Designing a minibinder against an ACT domain-containing protein

The target is an ACT domain-containing protein from Planctomycetota, and the sequence shown may be a single domain of it.

Target sequence: MSHFLFDKQLSVVLENLPGTLAEVCSSLADAGVNIIALSIADMCDTGELRVVVSNWKRAKAILEERGYDVLESEVIVAEMMNEPGALADIAQRLAKNRVNVEYVYCSASTREGTRQGEVMAVIKVSDTARALDVLNK

Starting binder, 64 residues: GLKEISREEVKKLAKNNEELRKYLEKLRKDKDAEFYTIPSPEPNSVIVFVLSEYGSENYVVKLN

The predicted pose of the binder on its target:
Amino acid sequence: MSHFLFDKQLSVVLENLPGTLAEVCSSLADAGVNIIALSIADMCDTGELRVVVSNWKRAKAILEERGYDVLESEVIVAEMMNEPGALADIAQRLAKNRVNVEYVYCSASTREGTRQGEVMAVIKVSDTARALDVLNK
Amino acid sequence: GLKEISREEVKKLAKNNEELRKYLEKLRKDKDAEFYTIPSPEPNSVIVFVLSEYGSENYVVKLN
Repeated sequence: MSHFLFDKQLSVVLENLPGTLAEVCSSLADAGVNIIALSIADMCDTGELRVVVSNWKRAKAILEERGYDVLESEVIVAEMMNEPGALADIAQRLAKNRVNVEYVYCSASTREGTRQGEVMAVIKVSDTARALDVLNK
Repeated sequence: GLKEISREEVKKLAKNNEELRKYLEKLRKDKDAEFYTIPSPEPNSVIVFVLSEYGSENYVVKLN
């Protein structure tokens, strides 16, 4: 059975230079912040690191102190069994209700309490509240 | 829809959910914790989302 959580994602603007991702990841680790899931979107001269973490306010504060541009946004974290059709069902339900999926990225189940064989999908949508209403019916 | 609620409000809801009550006690030092609700498909219930230093959790909480 799938579970749908509300969470915050941090978007960090990185220069496309060697070591910038490593510096961000090290900064979070030094602060005791776990990375739950991440994705990088490449944009010309920069990259956008998208990250869901164990303590988003602390992570944002630390990265801003280190000089990074950090934005927060609302995301859905879907925990589901890694089976055919799991993500397709979510996508179909959102489409039927006119909720646009802007992007999705997945992570192996690394969160405390996640059962073996589960995966997490971080889903960025056009209307988070509406998506949660739809998915929790 | 999704509605942000105060710590006082979620404590009132937690009177009806022992797991949530215990979790809020764990979070007493986390001043930055955030709480949200949406309607639940279960009758007379809400879903409570808790965002804290320990990540995101949810609870189905029966009203009154």

The site spans the target's N-terminal strand (H3 to K8), a loop and helix (S54 to R58), the loop residue R111, and the C-terminal helix and tail (T128 to K137). Every structure here is predicted, and every binding outcome is computed from those predicted interfaces rather than measured. Each mutant makes one change to the binder, starts from the best design so far and is compared with it.

1. Binder loop residue L2 rests against target F6, A129 and L132. Does the L2A mutant show enhanced predicted affinity over the starting design? No, it is diminished. No reliable binding pose emerges, probably because alanine is too short to cover this hydrophobic patch.

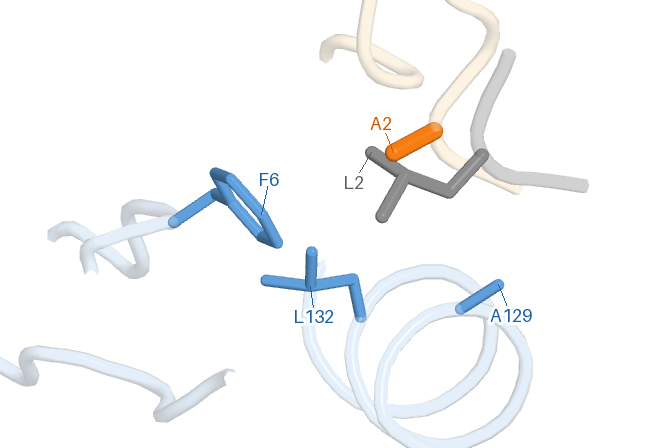
L2A, with the old side chain in gray, the new one in orange, and target F6, A129 and L132 in blue. These views use one predicted model apiece and draw its polar contacts as dashes; the text follows the consensus of the predictions, so the two can differ.

2. E34, on the binder's first strand, forms salt bridges with target K8 and K57 and touches W56. Does E34K improve complementarity at the interface? No, predicted binding worsens. The binder's placement becomes uncertain, and repulsion between the new lysine and the target's lysines is the likely cause.

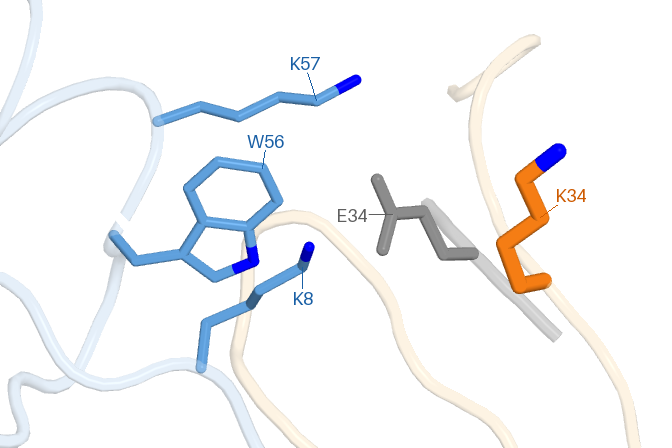
E34K beside target K8, W56 and K57.

3. N58, on the binder's third strand, hydrogen-bonds to the backbone of target F4 and touches L5. What would you expect N58V to do to binding? It is predicted to weaken it. The mutant has no dependable pose, perhaps because a valine side chain cannot supply that hydrogen bond.

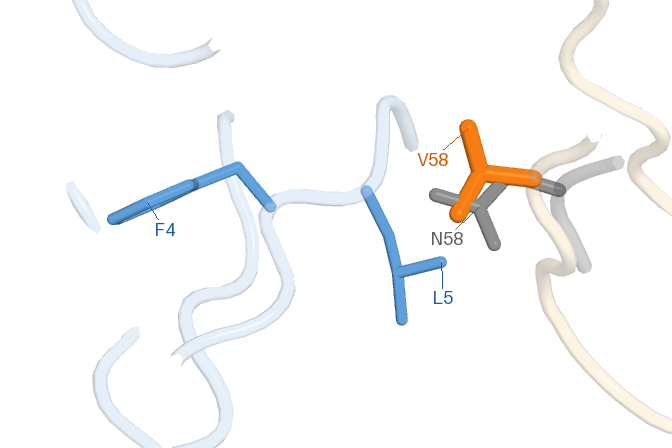
N58V beside target F4 and L5.

4. Binder loop residue E53 lies against target N55. Would you expect E53D to help the binder engage the target? No, predicted engagement seems unaffected, and E53 stays. D53 hydrogen-bonds to target N55, but backbone hydrogen bonds from binder D32 to target K57 and binder G55 to target S54 disappear. The gains and losses may cancel.

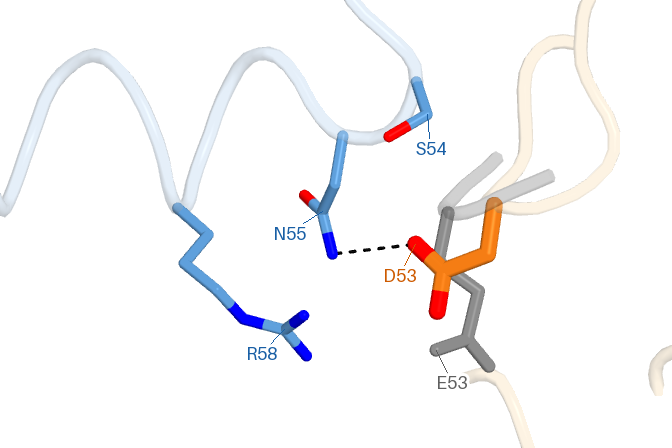
E53D beside target S54, N55 and R58.

5. Binder loop residue P41 touches target N136 and K137. Does the P41K mutant show enhanced predicted affinity? No, it is comparable, and P41 stays. K41 meets target D133 and makes a backbone hydrogen bond to it. Binder L2 and I38 gain contacts on the same helix, possibly offset by losses at target S54, N55 and K57.

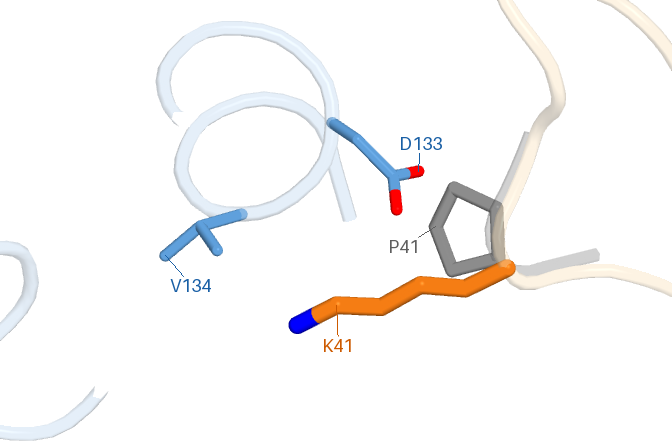
P41K beside target D133 and V134, with the old binder laid onto the new pose.

6. L51, on the binder's second strand, sits against target F6 and D7. Does L51P improve the fit? No, modelled binding worsens, and the binder cannot be placed with confidence. Proline lacks a backbone NH and restricts the chain, so it probably distorts the strand as well as removing leucine's packing.

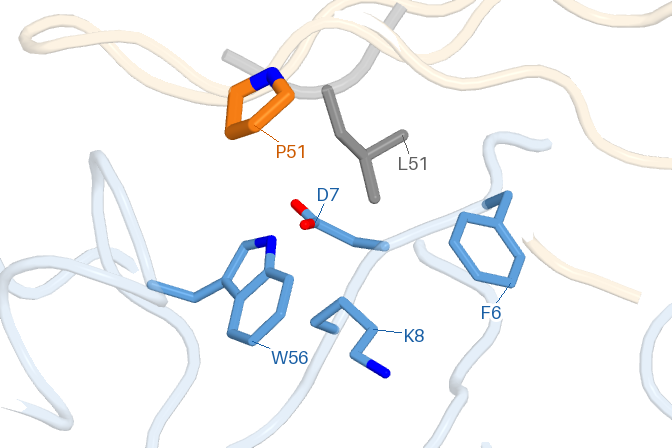
L51P beside target F6, D7, K8 and W56.

7. Binder L2 covers target F6, A129 and L132. What should L2I do to binding, if anything? The prediction is weaker binding, with no trustworthy pose. Isoleucine matches leucine in size but branches nearer the backbone, which suggests that this patch needs leucine's shape as well as its bulk.

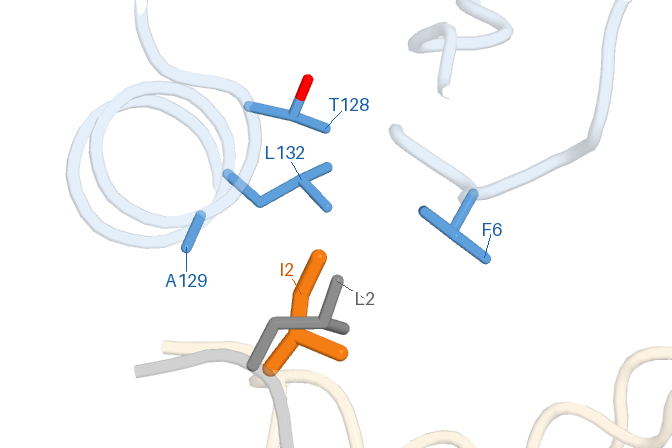
L2I beside target F6, T128, A129 and L132.

8. Y36, on the binder's first strand, leans on target F6. Would you expect Y36M to help engagement? No, it is predicted to hinder it. The pose is left unresolved, and flexible methionine may be a poor substitute for a flat ring against phenylalanine.

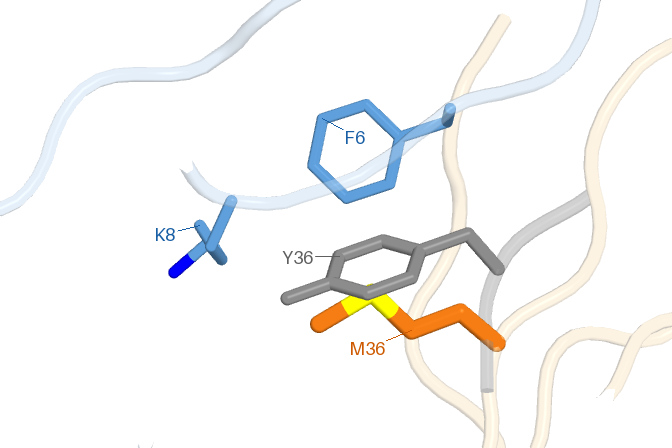
Y36M beside target F6 and K8.

9. Binder E34 pairs with target K8 and K57 and touches W56. Does the E34D mutant show enhanced predicted affinity? Yes, it is enhanced, making this the best design so far. D34 gives up the salt bridge to target K8, keeps the one to K57 and hydrogen-bonds to W56. Binder D32 also gains a hydrogen bond to target N55. The shorter acid seems to fit better while preserving the negative charge.

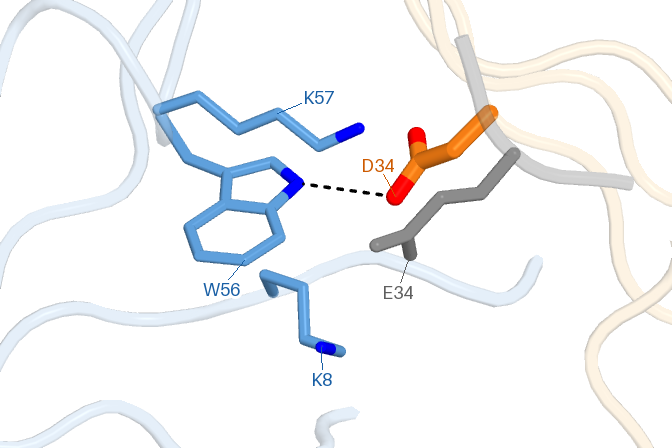
E34D beside target K8, W56 and K57.

10. Binder loop residue D32 now touches and hydrogen-bonds to target N55. Does D32Y improve complementarity? Yes, predicted binding improves, and the change is carried forward with E34D. Y32 lies against target N55, K57 and R58. Binder E4 gains a salt bridge to target K57, binder D30 hydrogen-bonds to target N55, and binder L51 reaches target W56. An aromatic ring suits long, positively charged side chains, though the contacts gained elsewhere may also contribute.

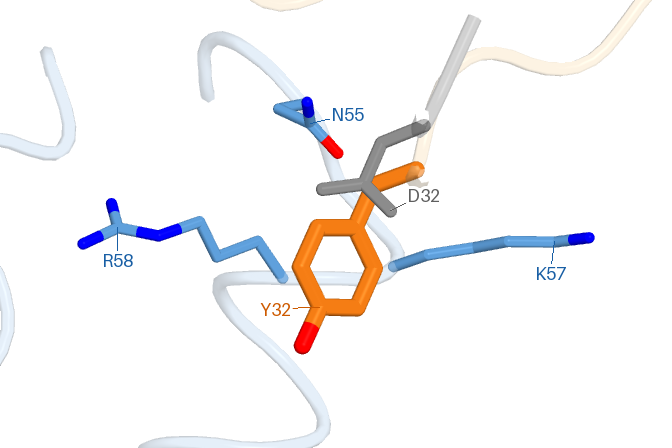
D32Y beside target N55, K57 and R58.

11. E57, on the binder's third strand, forms a salt bridge with target R111. What would you expect E57D to do to binding? Probably nothing, according to the prediction, so E57 stays. The shorter D57 loses the bridge and only grazes target L5, suggesting that the bridge adds little.

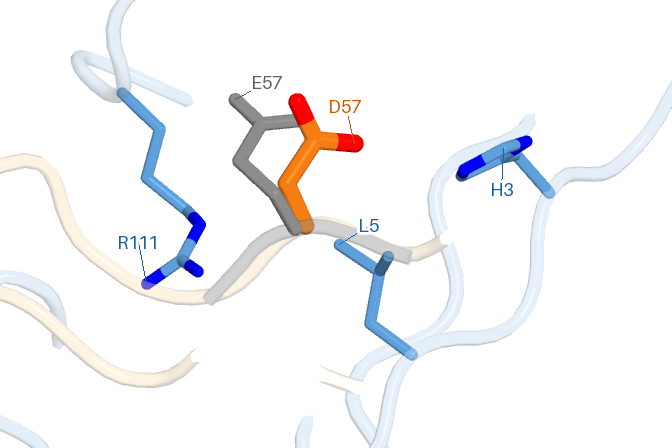
E57D beside target H3, L5 and R111.

12. Binder P41 now only brushes target N136 and K137. Would you expect P41F to help engagement? No, it is predicted to hinder it severely, and no convincing pose is found. Since lysine is tolerated here in the starting design, the trouble may be the bulky, rigid ring more than the loss of proline.

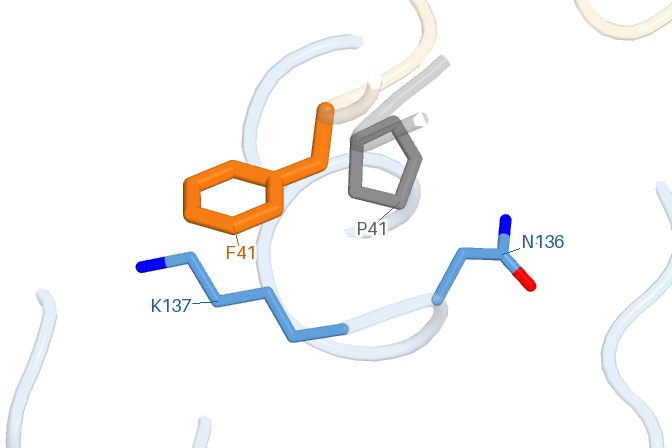
P41F beside target N136 and K137, with the mutant laid onto the earlier design's pose.

13. Binder E57 pairs with target R111. Does the E57I mutant show enhanced predicted affinity? No, it is comparable, and E57 again stays. I57 makes only faint contact with target L5. Even the negative charge appears dispensable here.

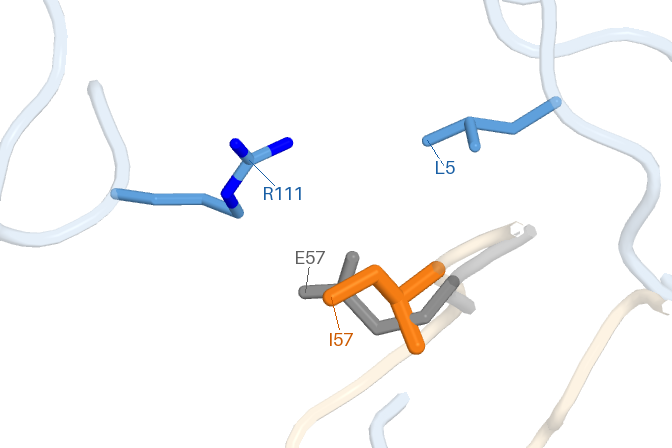
E57I beside target L5 and R111.

14. Binder L51 now contacts target F6, D7 and W56. Does L51I improve the fit? No, computed binding worsens. I51 still meets target F6 and D7 but loses W56, probably because its differently branched side chain falls short of the tryptophan.

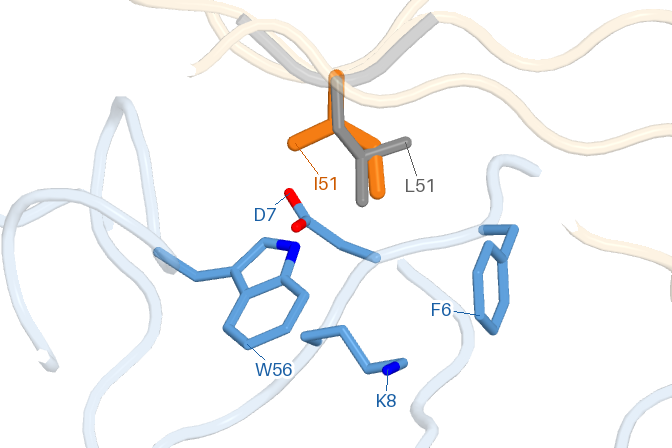
L51I beside target F6, D7, K8 and W56.

15. F49, on the binder's second strand, nestles against target L5, F6 and L132. What should F49Y do to binding? It is predicted to strengthen it, and F49Y joins E34D and D32Y in the best design so far. Y49 retains those contacts and hydrogen-bonds to target N136. The benefit likely comes from a hydroxyl that finds a polar partner at the rim of the hydrophobic patch.

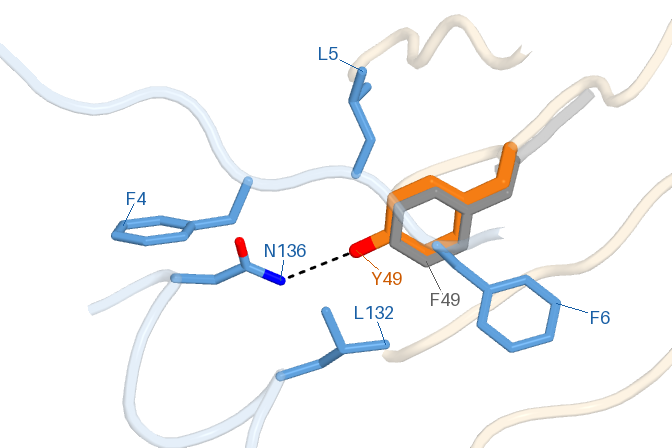
F49Y beside target F4, L5, F6, L132 and N136.

16. Binder N58 now hydrogen-bonds to target H3 and the backbone of F4, and touches L5. Would you expect N58I to help engagement? No, predicted binding is far weaker. I58 keeps only the contact with target L5, while binder Y32 shifts off target K57 and R58. As with valine, a nonpolar side chain apparently cannot replace the amide's hydrogen bonds.

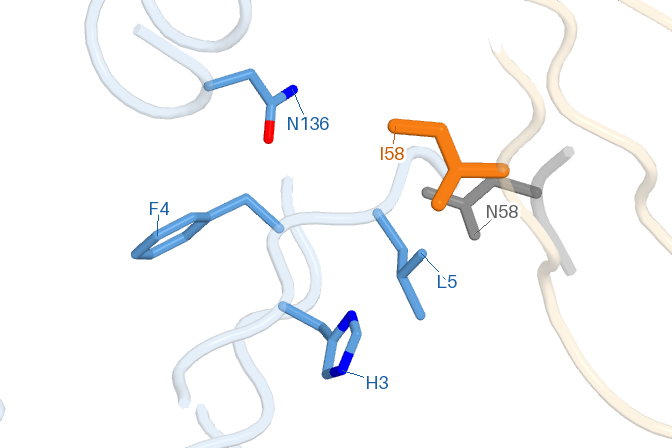
N58I beside target H3, F4, L5 and N136.

17. Binder E53 now makes a backbone hydrogen bond to target S54. Does the E53K mutant show enhanced predicted affinity? No, it is greatly diminished. K53 finds no lasting partner, the pose shifts, and binder E4 and Y32 lose their contacts with target K57. Given that aspartate is tolerated in the starting design, a positive charge may be unwelcome near target K57 and R58.

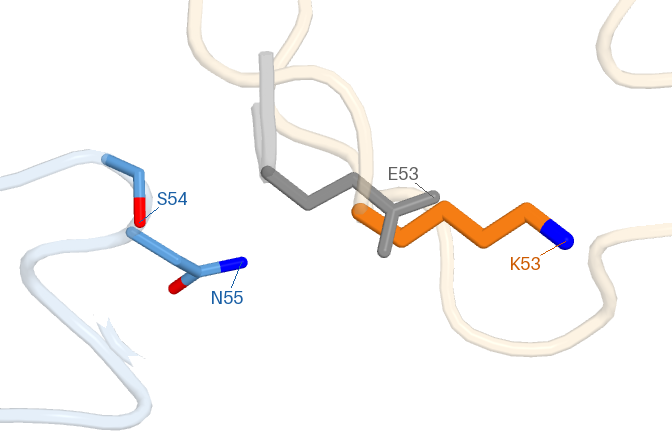
E53K beside target S54 and N55.

18. Binder loop residue E4 forms a salt bridge with target K57. Does E4V improve complementarity? No, modelled binding worsens. V4 has no consistent contact with the target, and a new contact between binder Y36 and target K8 does not compensate. This salt bridge seems to matter more than the one to target R111.

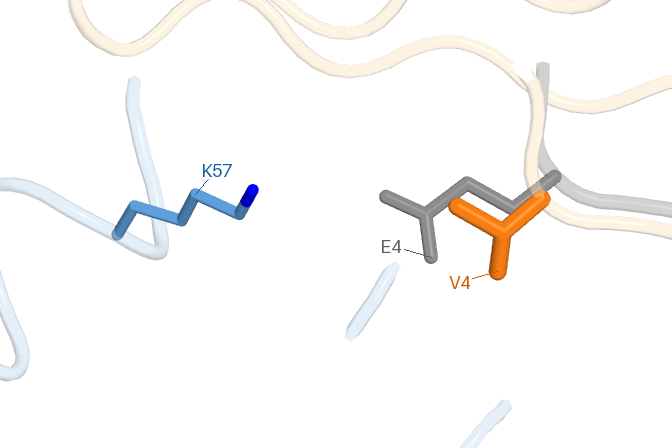
E4V beside target K57.

19. Binder N58 hydrogen-bonds to target H3 and the F4 backbone and rests on L5. What would you expect N58T to do to binding? It is predicted to weaken it. T58 only skims target H3, F4 and L5. Threonine is polar, but probably too short to reproduce asparagine's hydrogen bonds.

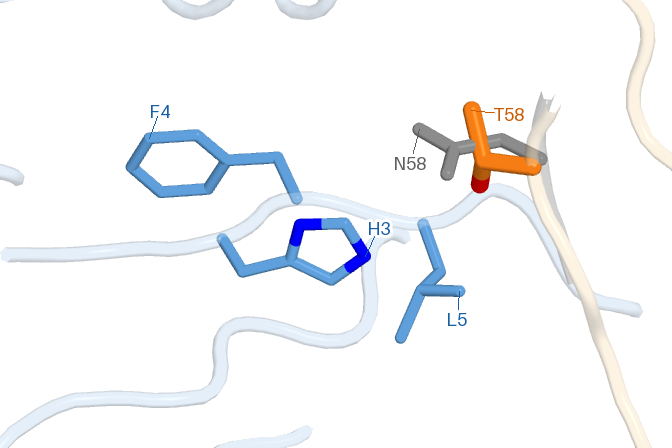
N58T beside target H3, F4 and L5.

The best design overall carries D32Y, E34D and F49Y. It is predicted to bind far better than the starting design, and its interface is modelled with confidence.

Final sequence: GLKEISREEVKKLAKNNEELRKYLEKLRKDKYADFYTIPSPEPNSVIVYVLSEYGSENYVVKLN

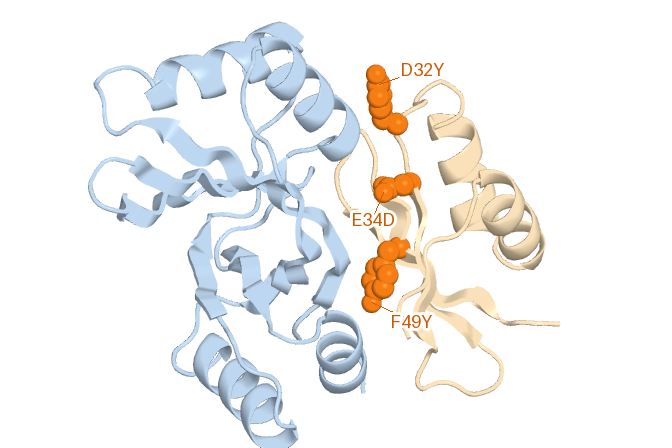
The final complex, with the target in pale blue, the binder in pale orange, and the side chains changed by D32Y, E34D and F49Y as orange spheres.

The predictions favor a binder that covers the hydrophobic surface around target L5, F6 and L132 with closely fitting side chains. That means leucine at binder positions 2 and 51, where even isoleucine does worse, and tyrosine at 36 and 49, the latter also reaching target N136. Along target H3 and F4, they favor asparagine at binder position 58 over valine, isoleucine or threonine.

Around target N55 to R58, the predictions favor acidic and aromatic partners on the binder: glutamate at 4, tyrosine at 32, aspartate at 34 and either acid at 53. Binder position 57 is tolerant, and 41 accepts proline or lysine. They argue against lysine at binder positions 34 and 53, proline in the strand at 51, and phenylalanine in the loop at 41.